Editing a minibinder against a Caballeronia glathei DUF2513 protein

The surface this binder covers has two parts. One is a largely helical stretch of the target, where the nonpolar A38, A41, F42, L52, L53 and V56 are bordered by the acidic D33, D44 and D46. The other is a strand-and-loop segment carrying S78, N79, L80, T82 and Y84. The target is a DUF2513 domain-containing protein from Caballeronia glathei, and the binder is a 70-residue helical minibinder.

Target sequence: MPSNIEKFDNLTARVFASLYEAFPVEKSLQPADFDIGAEAAFNDADAINAPLLKDVEFFASTVRWLASAGYLEFRTESNLGTFYDATLTSKGLEVLKAVPDSLKDSSGRSEKTLGEYLTDSVKAGAVEAMRKGASYALSSGAALAWNAVLTAVR

Starting binder: SEEEIKVIRKLKLARYIARIKARKQGRKPTFKDVYEVIKDDKIFIKEAIELYQKTGNEALKKIIIAILEQ

Predicted complex (target, then binder):
């Protein structure tokens, strides 16, 4: 059973890939687009309702956290976990446009941006690559915020 | 289709949330309770009925009836 951090990293990778591919066009983020609650359409049992709501709430919490941390922005959130007019912030874009040295590994020939790496990882279903890429993106964003603080103190 | 699945999912979830809210207030859920939950998602009974008429999807019919008859 995946931990909350593992689920968060996976959703982060998917959200970033989606917004990077759409940038600068704004996009709605819906739980259904991230495989949240797919089985509910085929299952009539009332027992499915509580797990579905929990998963939608986790998705919404993930998106809200990413917005609060400054990676994306959106206009409004619906009661069903849809986030309208979402797009990357300047910080989010800066992180995802970067070409990380760690992704230029043993061959040293990849010039993929982090955003392209996440997009490819999501399309391939490469769960571990998605988690590592998401963790790298969030670490890079934290470093950018720290550097901005140091610059402002000058 | 993917559209049918997304609509069914939204309606089921909206109905469930409306039922929880009504139960916390000690009353029975109504059609309006479901509307208030789902209105910002820009799909409700009229759009759902039109989709049912177009597709014949029985799971969609079921959830529409459940909302209208509660």
């Amino acid at each position: 059973m995946p931990s909350n951090i593992e689920k968060f990293d996976n959703l982060t990778a998917r959200v970033f890939a989606s917004l990077y591919e759409a940038f600068p066009v704004e996009k709605s983020l819906q739980p259904a687009d991230f495989d949240i609650g797919a089985e509910a359409a085929f299952n009539d049992a009332d027992a499915i309702n509580a797990p579905l709501l929990k998963d939608v709430e986790f998705f919404a919490s993930t998106v809200r956290w990413l917005a609060s941390a400054g990676y994306l922005e959106f206009r409004t959130e619906s009661n069903l976990g849809t986030f309208y007019d979402a797009t990357l912030t300047s910080k989010g874009l800066e992180v995802l446009k970067a070409v990380p040295d760690s992704l230029k590994d043993s061959s040293g020939r990849s010039e993929k941006t982090l955003g392209e790496y996440l997009t490819d990882s999501v399309k391939a279903g490469a769960v571990e690559a998605m988690r590592k890429g998401a963790s790298y993106a969030l670490s890079s964003g934290a470093a950018l915020a720290w550097n901005a603080v140091l610059t402002a103190v000058r | 289709s993917e559209e049918e699945i997304k609509v069914i999912r939204k309606l089921k979830l909206a109905r469930y949330i409306a039922r929880i809210k009504a139960r916390k207030q000690g009353r029975k859920p109504t059609f309006k309770d479901v509307y208030e939950v789902i209105k910002d998602d820009k799909i409700f009974i009229k759009e759902a009925i039109e989709l049912y008429q177009k597709t014949g999807n029985e799971a969609l019919k079921k959830i529409i009836i459940a909302i209208l008859e509660q």

Every structure and outcome here is a computed prediction, and none comes from an assay. Each candidate is made from the incumbent, the best design so far, and compared with it. Edits always name binder residues.

What does I8M, in the binder's first helix, do to the starting design?

Result: it is predicted to improve binding and becomes the incumbent. Isoleucine rests against target A41, while methionine finds no steady partner. Elsewhere, binder R23 gains a salt bridge to target D46, but the contacts at position 8 do not explain the gain.

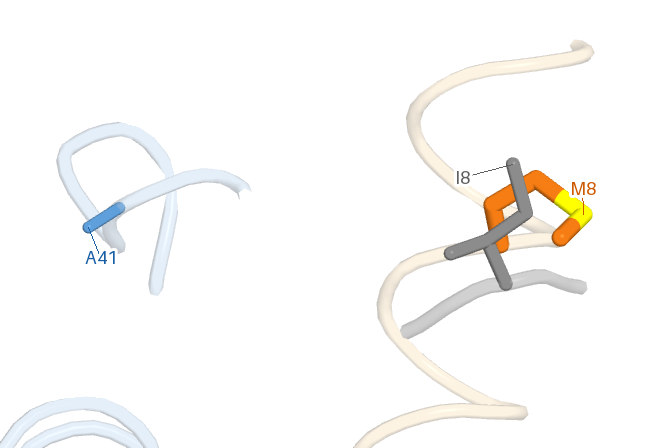
I8M beside target A41, with the old side chain gray, the new one orange and the target's residues blue. Here and below, any dashes link polar atoms that lie close in one sampled model; a bond that most other predictions lack is treated as absent in the text.

How does Y16F, farther along that helix, fare?

Result: the modelled interface deteriorates. Tyrosine lies against target N49, A50 and L53; phenylalanine meets D46 and L52 instead, and the binder shifts. The hydroxyl may help seat the ring at this partly polar edge.

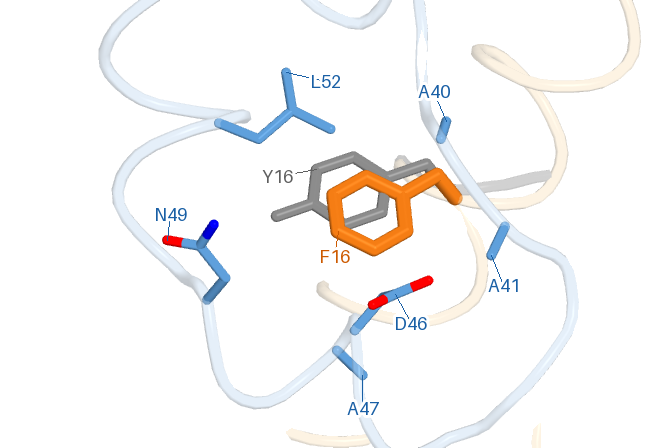
Y16F, with the old binder laid onto the new pose, near target D46, N49 and L52.

What follows from I43L in the third helix?

Result: the calculation disfavors it. Leucine keeps isoleucine's packing and backbone hydrogen bond with target Y84 and also reaches Q30. Since no contact is lost, the cause is unclear.

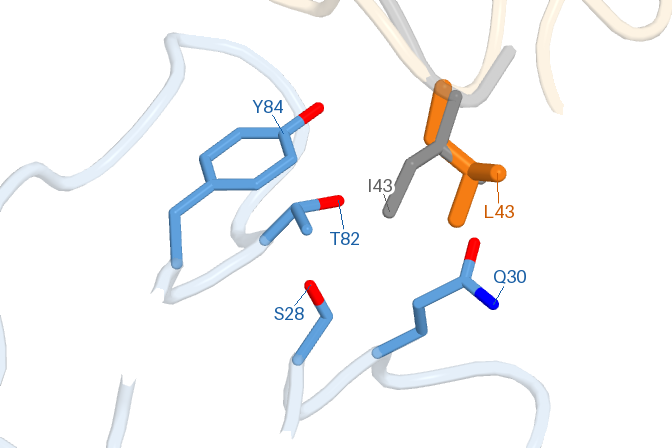
I43L with target S28, Q30, T82 and Y84.

What happens with R9M/A14M, both in the first helix?

Result: this is expected to be a much weaker binder, and it cannot be placed reliably on the target. In the incumbent, R9 hydrogen-bonds to the backbone of target G37 and lies against G37 and A38, while A14 just grazes target L80. Either edit, or both, could be responsible.

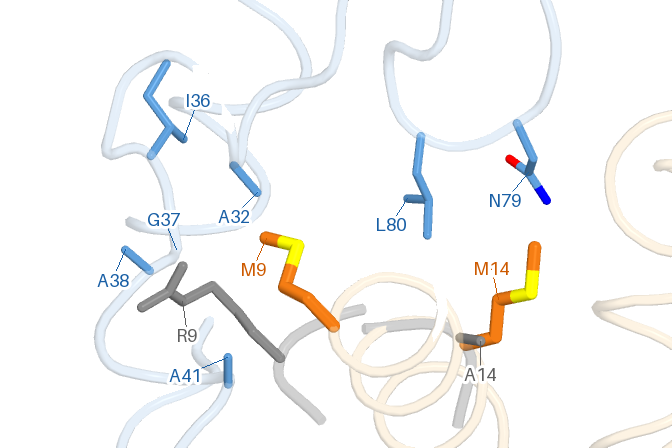
R9M/A14M with target G37, A38, N79 and L80.

Where does K6N, early in the first helix, lead?

Result: it is expected to enhance affinity and is carried forward. Lysine only brushes target A32 and D33, whereas asparagine sits against A32 and hydrogen-bonds to Q30. Its short amide plausibly suits this polar rim. Binder K10 and K12 also gain contact with target L80 and I48 respectively, though the R23 salt bridge goes.

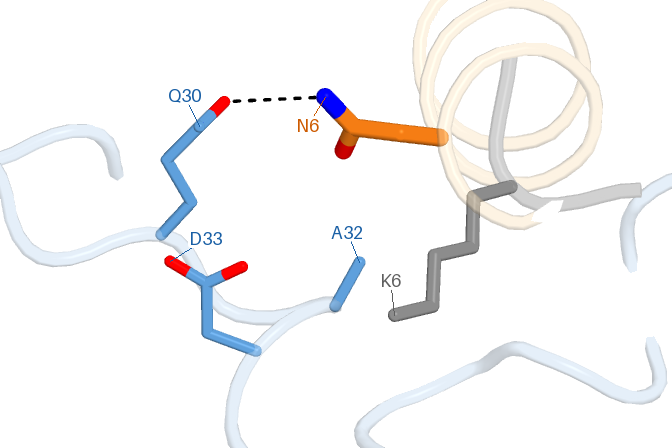
K6N with target Q30, A32 and D33.

What is the effect of L13K, midway along the first helix?

Result: it is predicted to impair binding severely, leaving no dependable pose. Leucine nestles among target L52, L53, V56 and L80, bridging both parts of the site. Burying a charge among these hydrocarbon side chains is probably very costly.

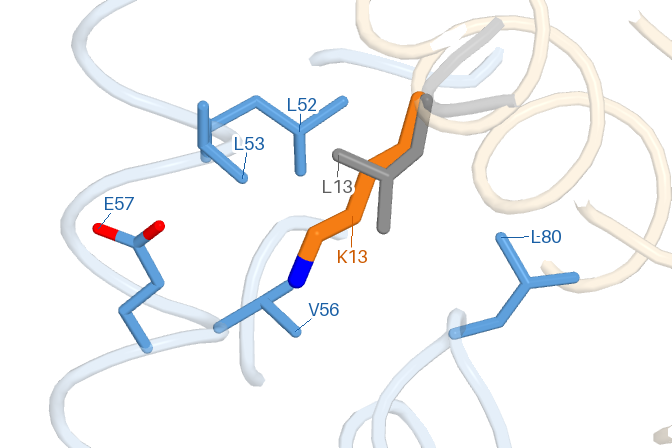
L13K, laid onto the earlier design's pose, among target L52, L53, V56 and L80.

How does the calculation treat K42P, at the start of the third helix?

Result: the edit is disfavored. Lysine's backbone hydrogen bond to target Y84 gives way to simple packing by proline, which has no amide hydrogen to donate. The recently gained contacts of binder K10 and K12 also disappear, so the cost may not be local.

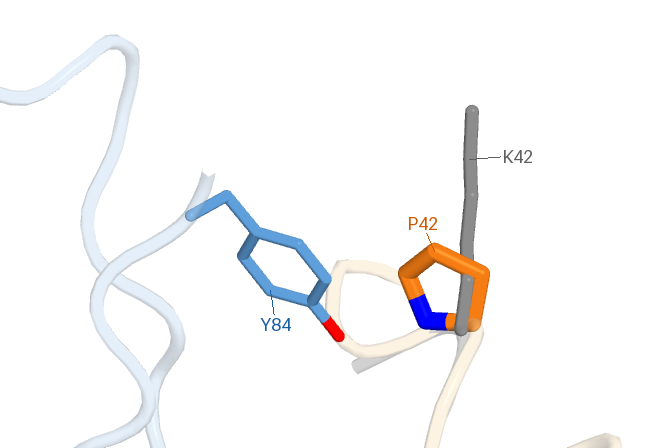
K42P beside target Y84.

What comes of R9V/I20R, both in the first helix?

Result: the modelled interface improves, making this the incumbent. Valine keeps R9's contacts with target G37 and A41 but gives up P31 and L52. R20 lies against target L53, which isoleucine scarcely reached, presumably using the hydrocarbon part of its long side chain. Binder N6 gains a hydrogen bond to target D33, and binder K12 a salt bridge to target D44. The credit cannot be divided between the edits.

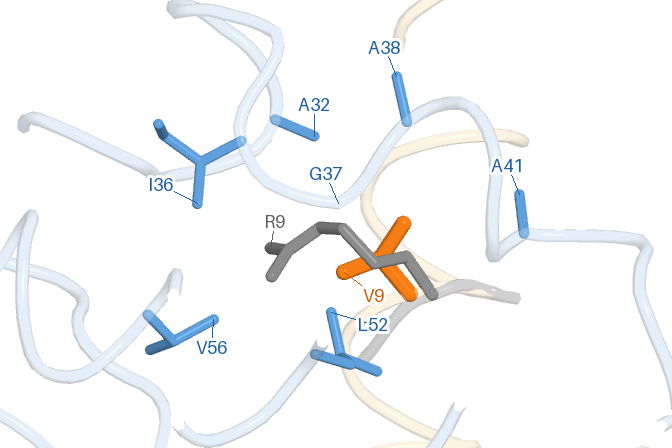
R9V with target G37, A38, A41 and L52.

How does I5M/I38L, spanning the first two helices, compare?

Result: it is expected to reduce affinity sharply. Position 5 touches target A38 either way, while leucine at 38 loses most of isoleucine's contact with target L80. The K12 salt bridge and the hydrogen bond from binder I43 to target Y84 also go. Both parts of the site are disturbed, but neither edit can be singled out.

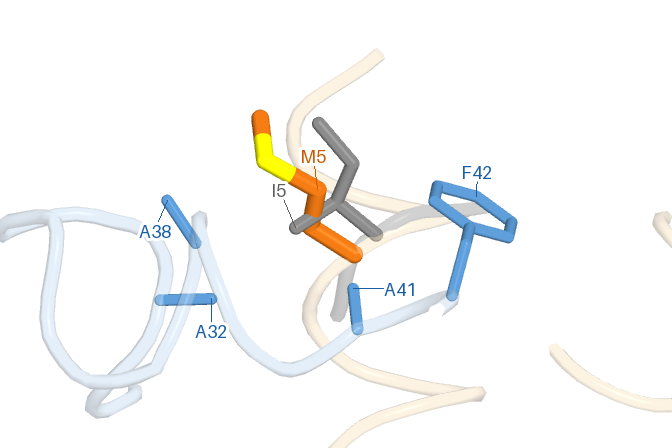
I5M with target A32, A38, A41 and F42.

What does K42P do on the present incumbent?

Result: predicted binding is about unchanged, and the incumbent stays. Proline again trades the backbone hydrogen bond to target Y84 for packing, while binder K12 moves its contact from target L52 to N43. That hydrogen bond seems dispensable here, so an edit's cost can depend on the surrounding sequence.

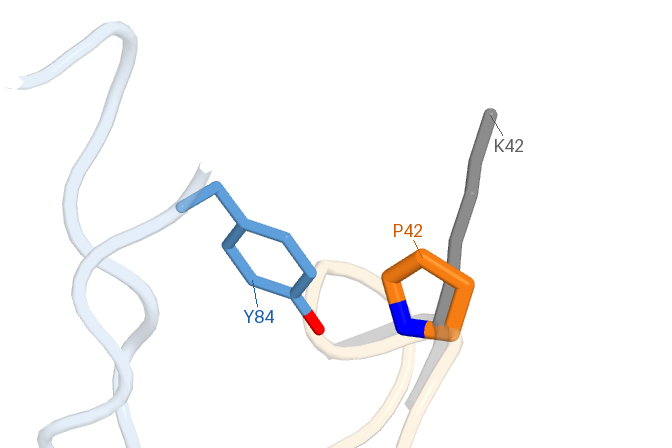
K42P next to target Y84.

What about A14I/E47Q, in the first and third helices?

Result: the calculation strongly disfavors it. Position 47 hardly reaches target Q30 in either form. Isoleucine at 14 presses on target L80, which alanine only grazed, but binder L13 and I38 lose L80 and binder I17 loses target L53. Crowding is a plausible cause, although the paired edit leaves this unproven.

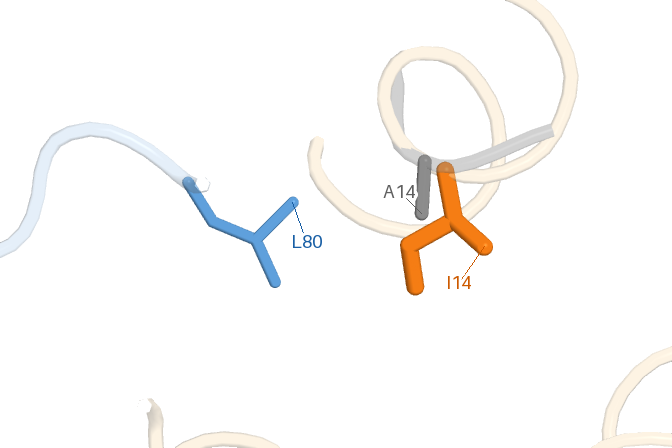
A14I beside target L80.

How does the first helix respond to K12N?

Result: this is expected to be a weaker binder. Lysine runs along target A40, I48 and L52, hydrogen-bonds to the backbone of N43 and pairs with D44. Asparagine manages only a bond to the A40 backbone and a touch on D44. Binder R15 takes up the salt bridge, apparently without making up for lysine's reach.

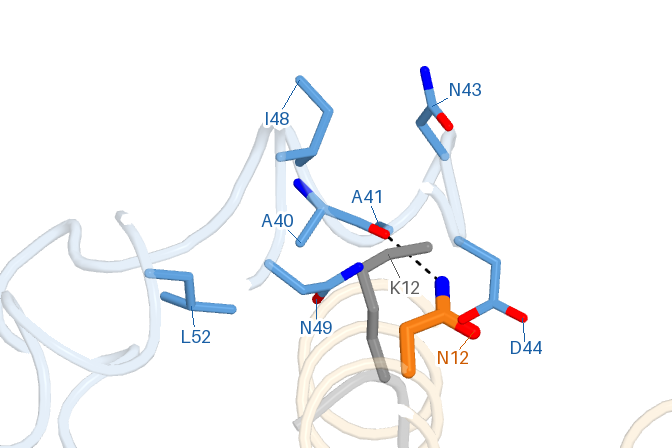
K12N with target A40, N43, D44, I48 and L52.

What does I38A, in the second helix, bring?

Result: it is predicted to improve binding and is kept. Alanine gives up most of isoleucine's contact with target L80, while binder A14 now settles against that leucine. Removing bulk may let L80 sit closer to the first helix.

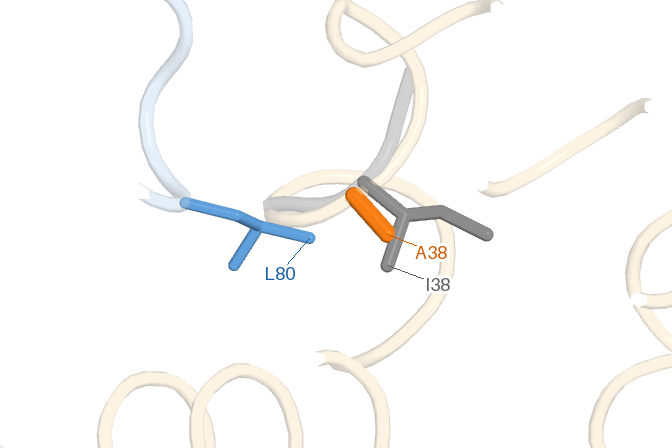
I38A beside target L80.

How does D41E fare in the loop before the third helix?

Result: the modelled interface deteriorates greatly. Like aspartate, glutamate hydrogen-bonds to target S78, T82 and Y84 and touches S78 and L80. However, binder K10 loses its bond to target T82, and binder E4 and V9 lose target F42 and A41 respectively. The extra methylene may preserve the local bonds only by displacing the rest of the binder.

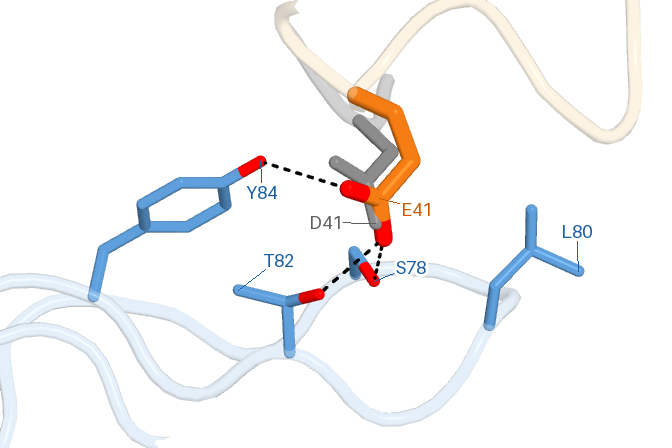
D41E with target S78, L80, T82 and Y84.

What is the outcome of F44L in the third helix?

Result: a large drop in affinity is expected. Phenylalanine reaches target L80, whereas leucine holds no lasting contact, and the K12 salt bridge is lost too. The ring probably completes the nonpolar enclosure around L80 and may also brace the binder's own helices.

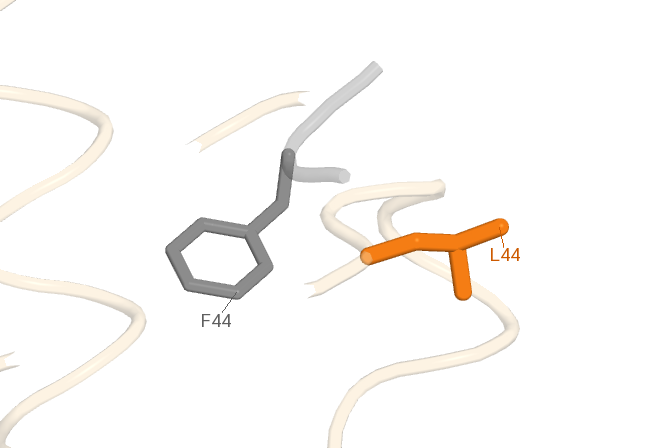
F44L, with the old binder laid onto the new pose and no target residue close enough to draw.

What does the charge reversal R19E do in the first helix?

Result: the calculation finds little difference, and the incumbent stands. Arginine forms a salt bridge with target D46, while glutamate has no steady partner. This pair at the edge of the site seems to contribute little, perhaps because water competes for both charges.

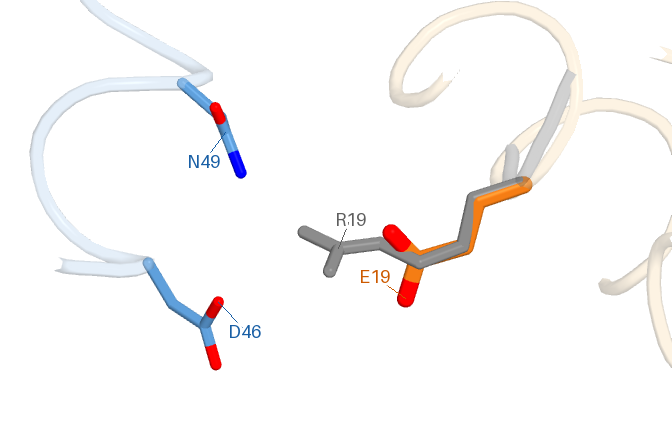
R19E with target D46 and N49.

How does N6R, near the binder's N-terminus, compare?

Result: expected affinity stays about level, and the edit is not kept. Asparagine's hydrogen bond to target D33 is replaced by arginine resting on A32, and binder R20 loses target L53. That particular bond appears not to be essential.

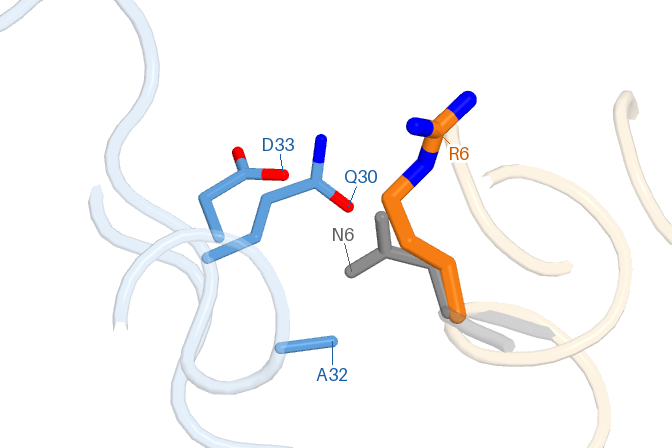
N6R with target Q30, A32 and D33.

What happens with A38L/I43K, in the second and third helices?

Result: it is predicted to impair binding greatly. Leucine at 38 touches target L80 as faintly as alanine does, and lysine at 43 keeps isoleucine's contacts with target Q30 and Y84 while adding S28. Yet binder A14 loses target L80, and the K12 salt bridge breaks. Renewed bulk at 38 could be the cause, but the lysine cannot be ruled out.

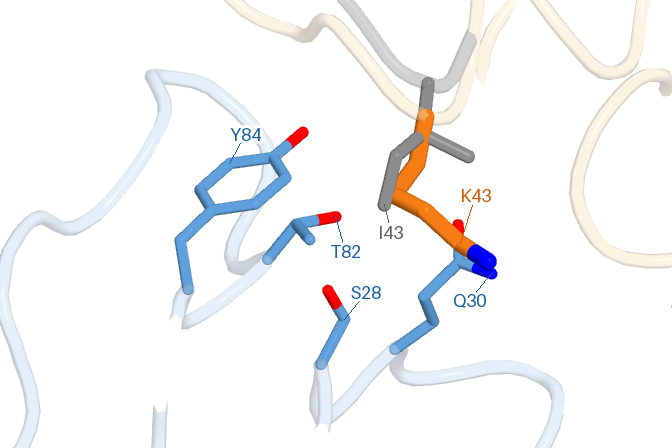
I43K with target S28, Q30, T82 and Y84.

What does A14N do in the first helix?

Result: this is expected to be a far weaker binder. Asparagine gains a hydrogen bond to target N79 but gives up alanine's packing on L80, and binder E4, N6 and V9 lose contacts farther away. A larger, polar side chain probably fits poorly in this close nonpolar spot.

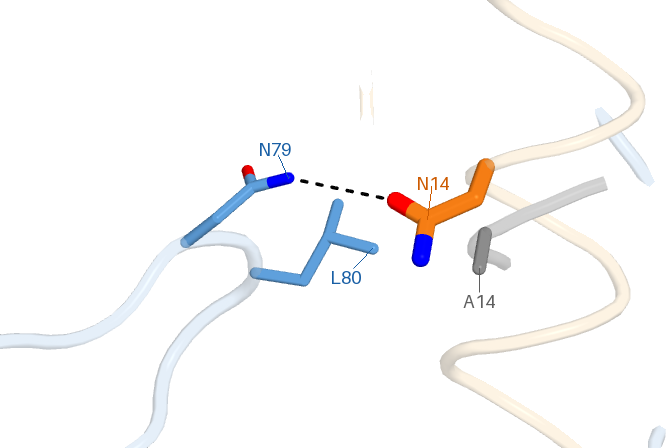
A14N with target N79 and L80.

The best design overall carries K6N/I8M/R9V/I20R/I38A. It is predicted to bind far better than the start, and its modelled interface is confident.

Final binder: SEEEINVMVKLKLARYIARRKARKQGRKPTFKDVYEVAKDDKIFIKEAIELYQKTGNEALKKIIIAILEQ

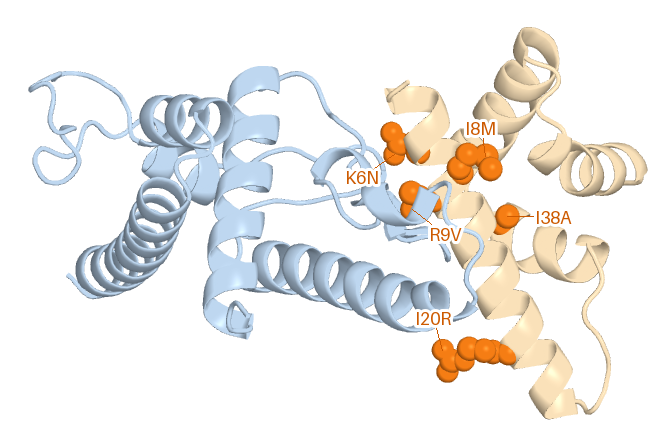
The final complex, with the target pale blue, the binder pale orange and the side chains that differ from the start as orange spheres.

The predictions favor a nonpolar center built around target L80 and the neighboring L52, L53 and V56. In the binder, that means leucine at 13, phenylalanine at 44 and small alanines at 14 and 38. Along the target's helical stretch, they favor the binder's Y16 against N49, A50 and L53, and the binder's long, positive K12 reaching D44. Binder M8 and V9 cover target A41, and binder R20 lies on target L53, although V9 and R20 are supported only as a pair.

At the target's strand segment, the predictions favor the short aspartate at binder 41, bonded to target S78, T82 and Y84, with isoleucine at binder 43 against Y84. The rim is more forgiving: binder position 6 takes asparagine or arginine, and position 19 takes either charge.

The changes to avoid are a charge at 13, a shorter side chain at 12, a longer acid at 41, and loss of the ring at 44 or the hydroxyl at 16. Every candidate that enlarges 14 or places leucine at 38 is also strongly disfavored, though only A14N is tested alone. On this surface, the calculation appears to reward overall fit more than any single added contact.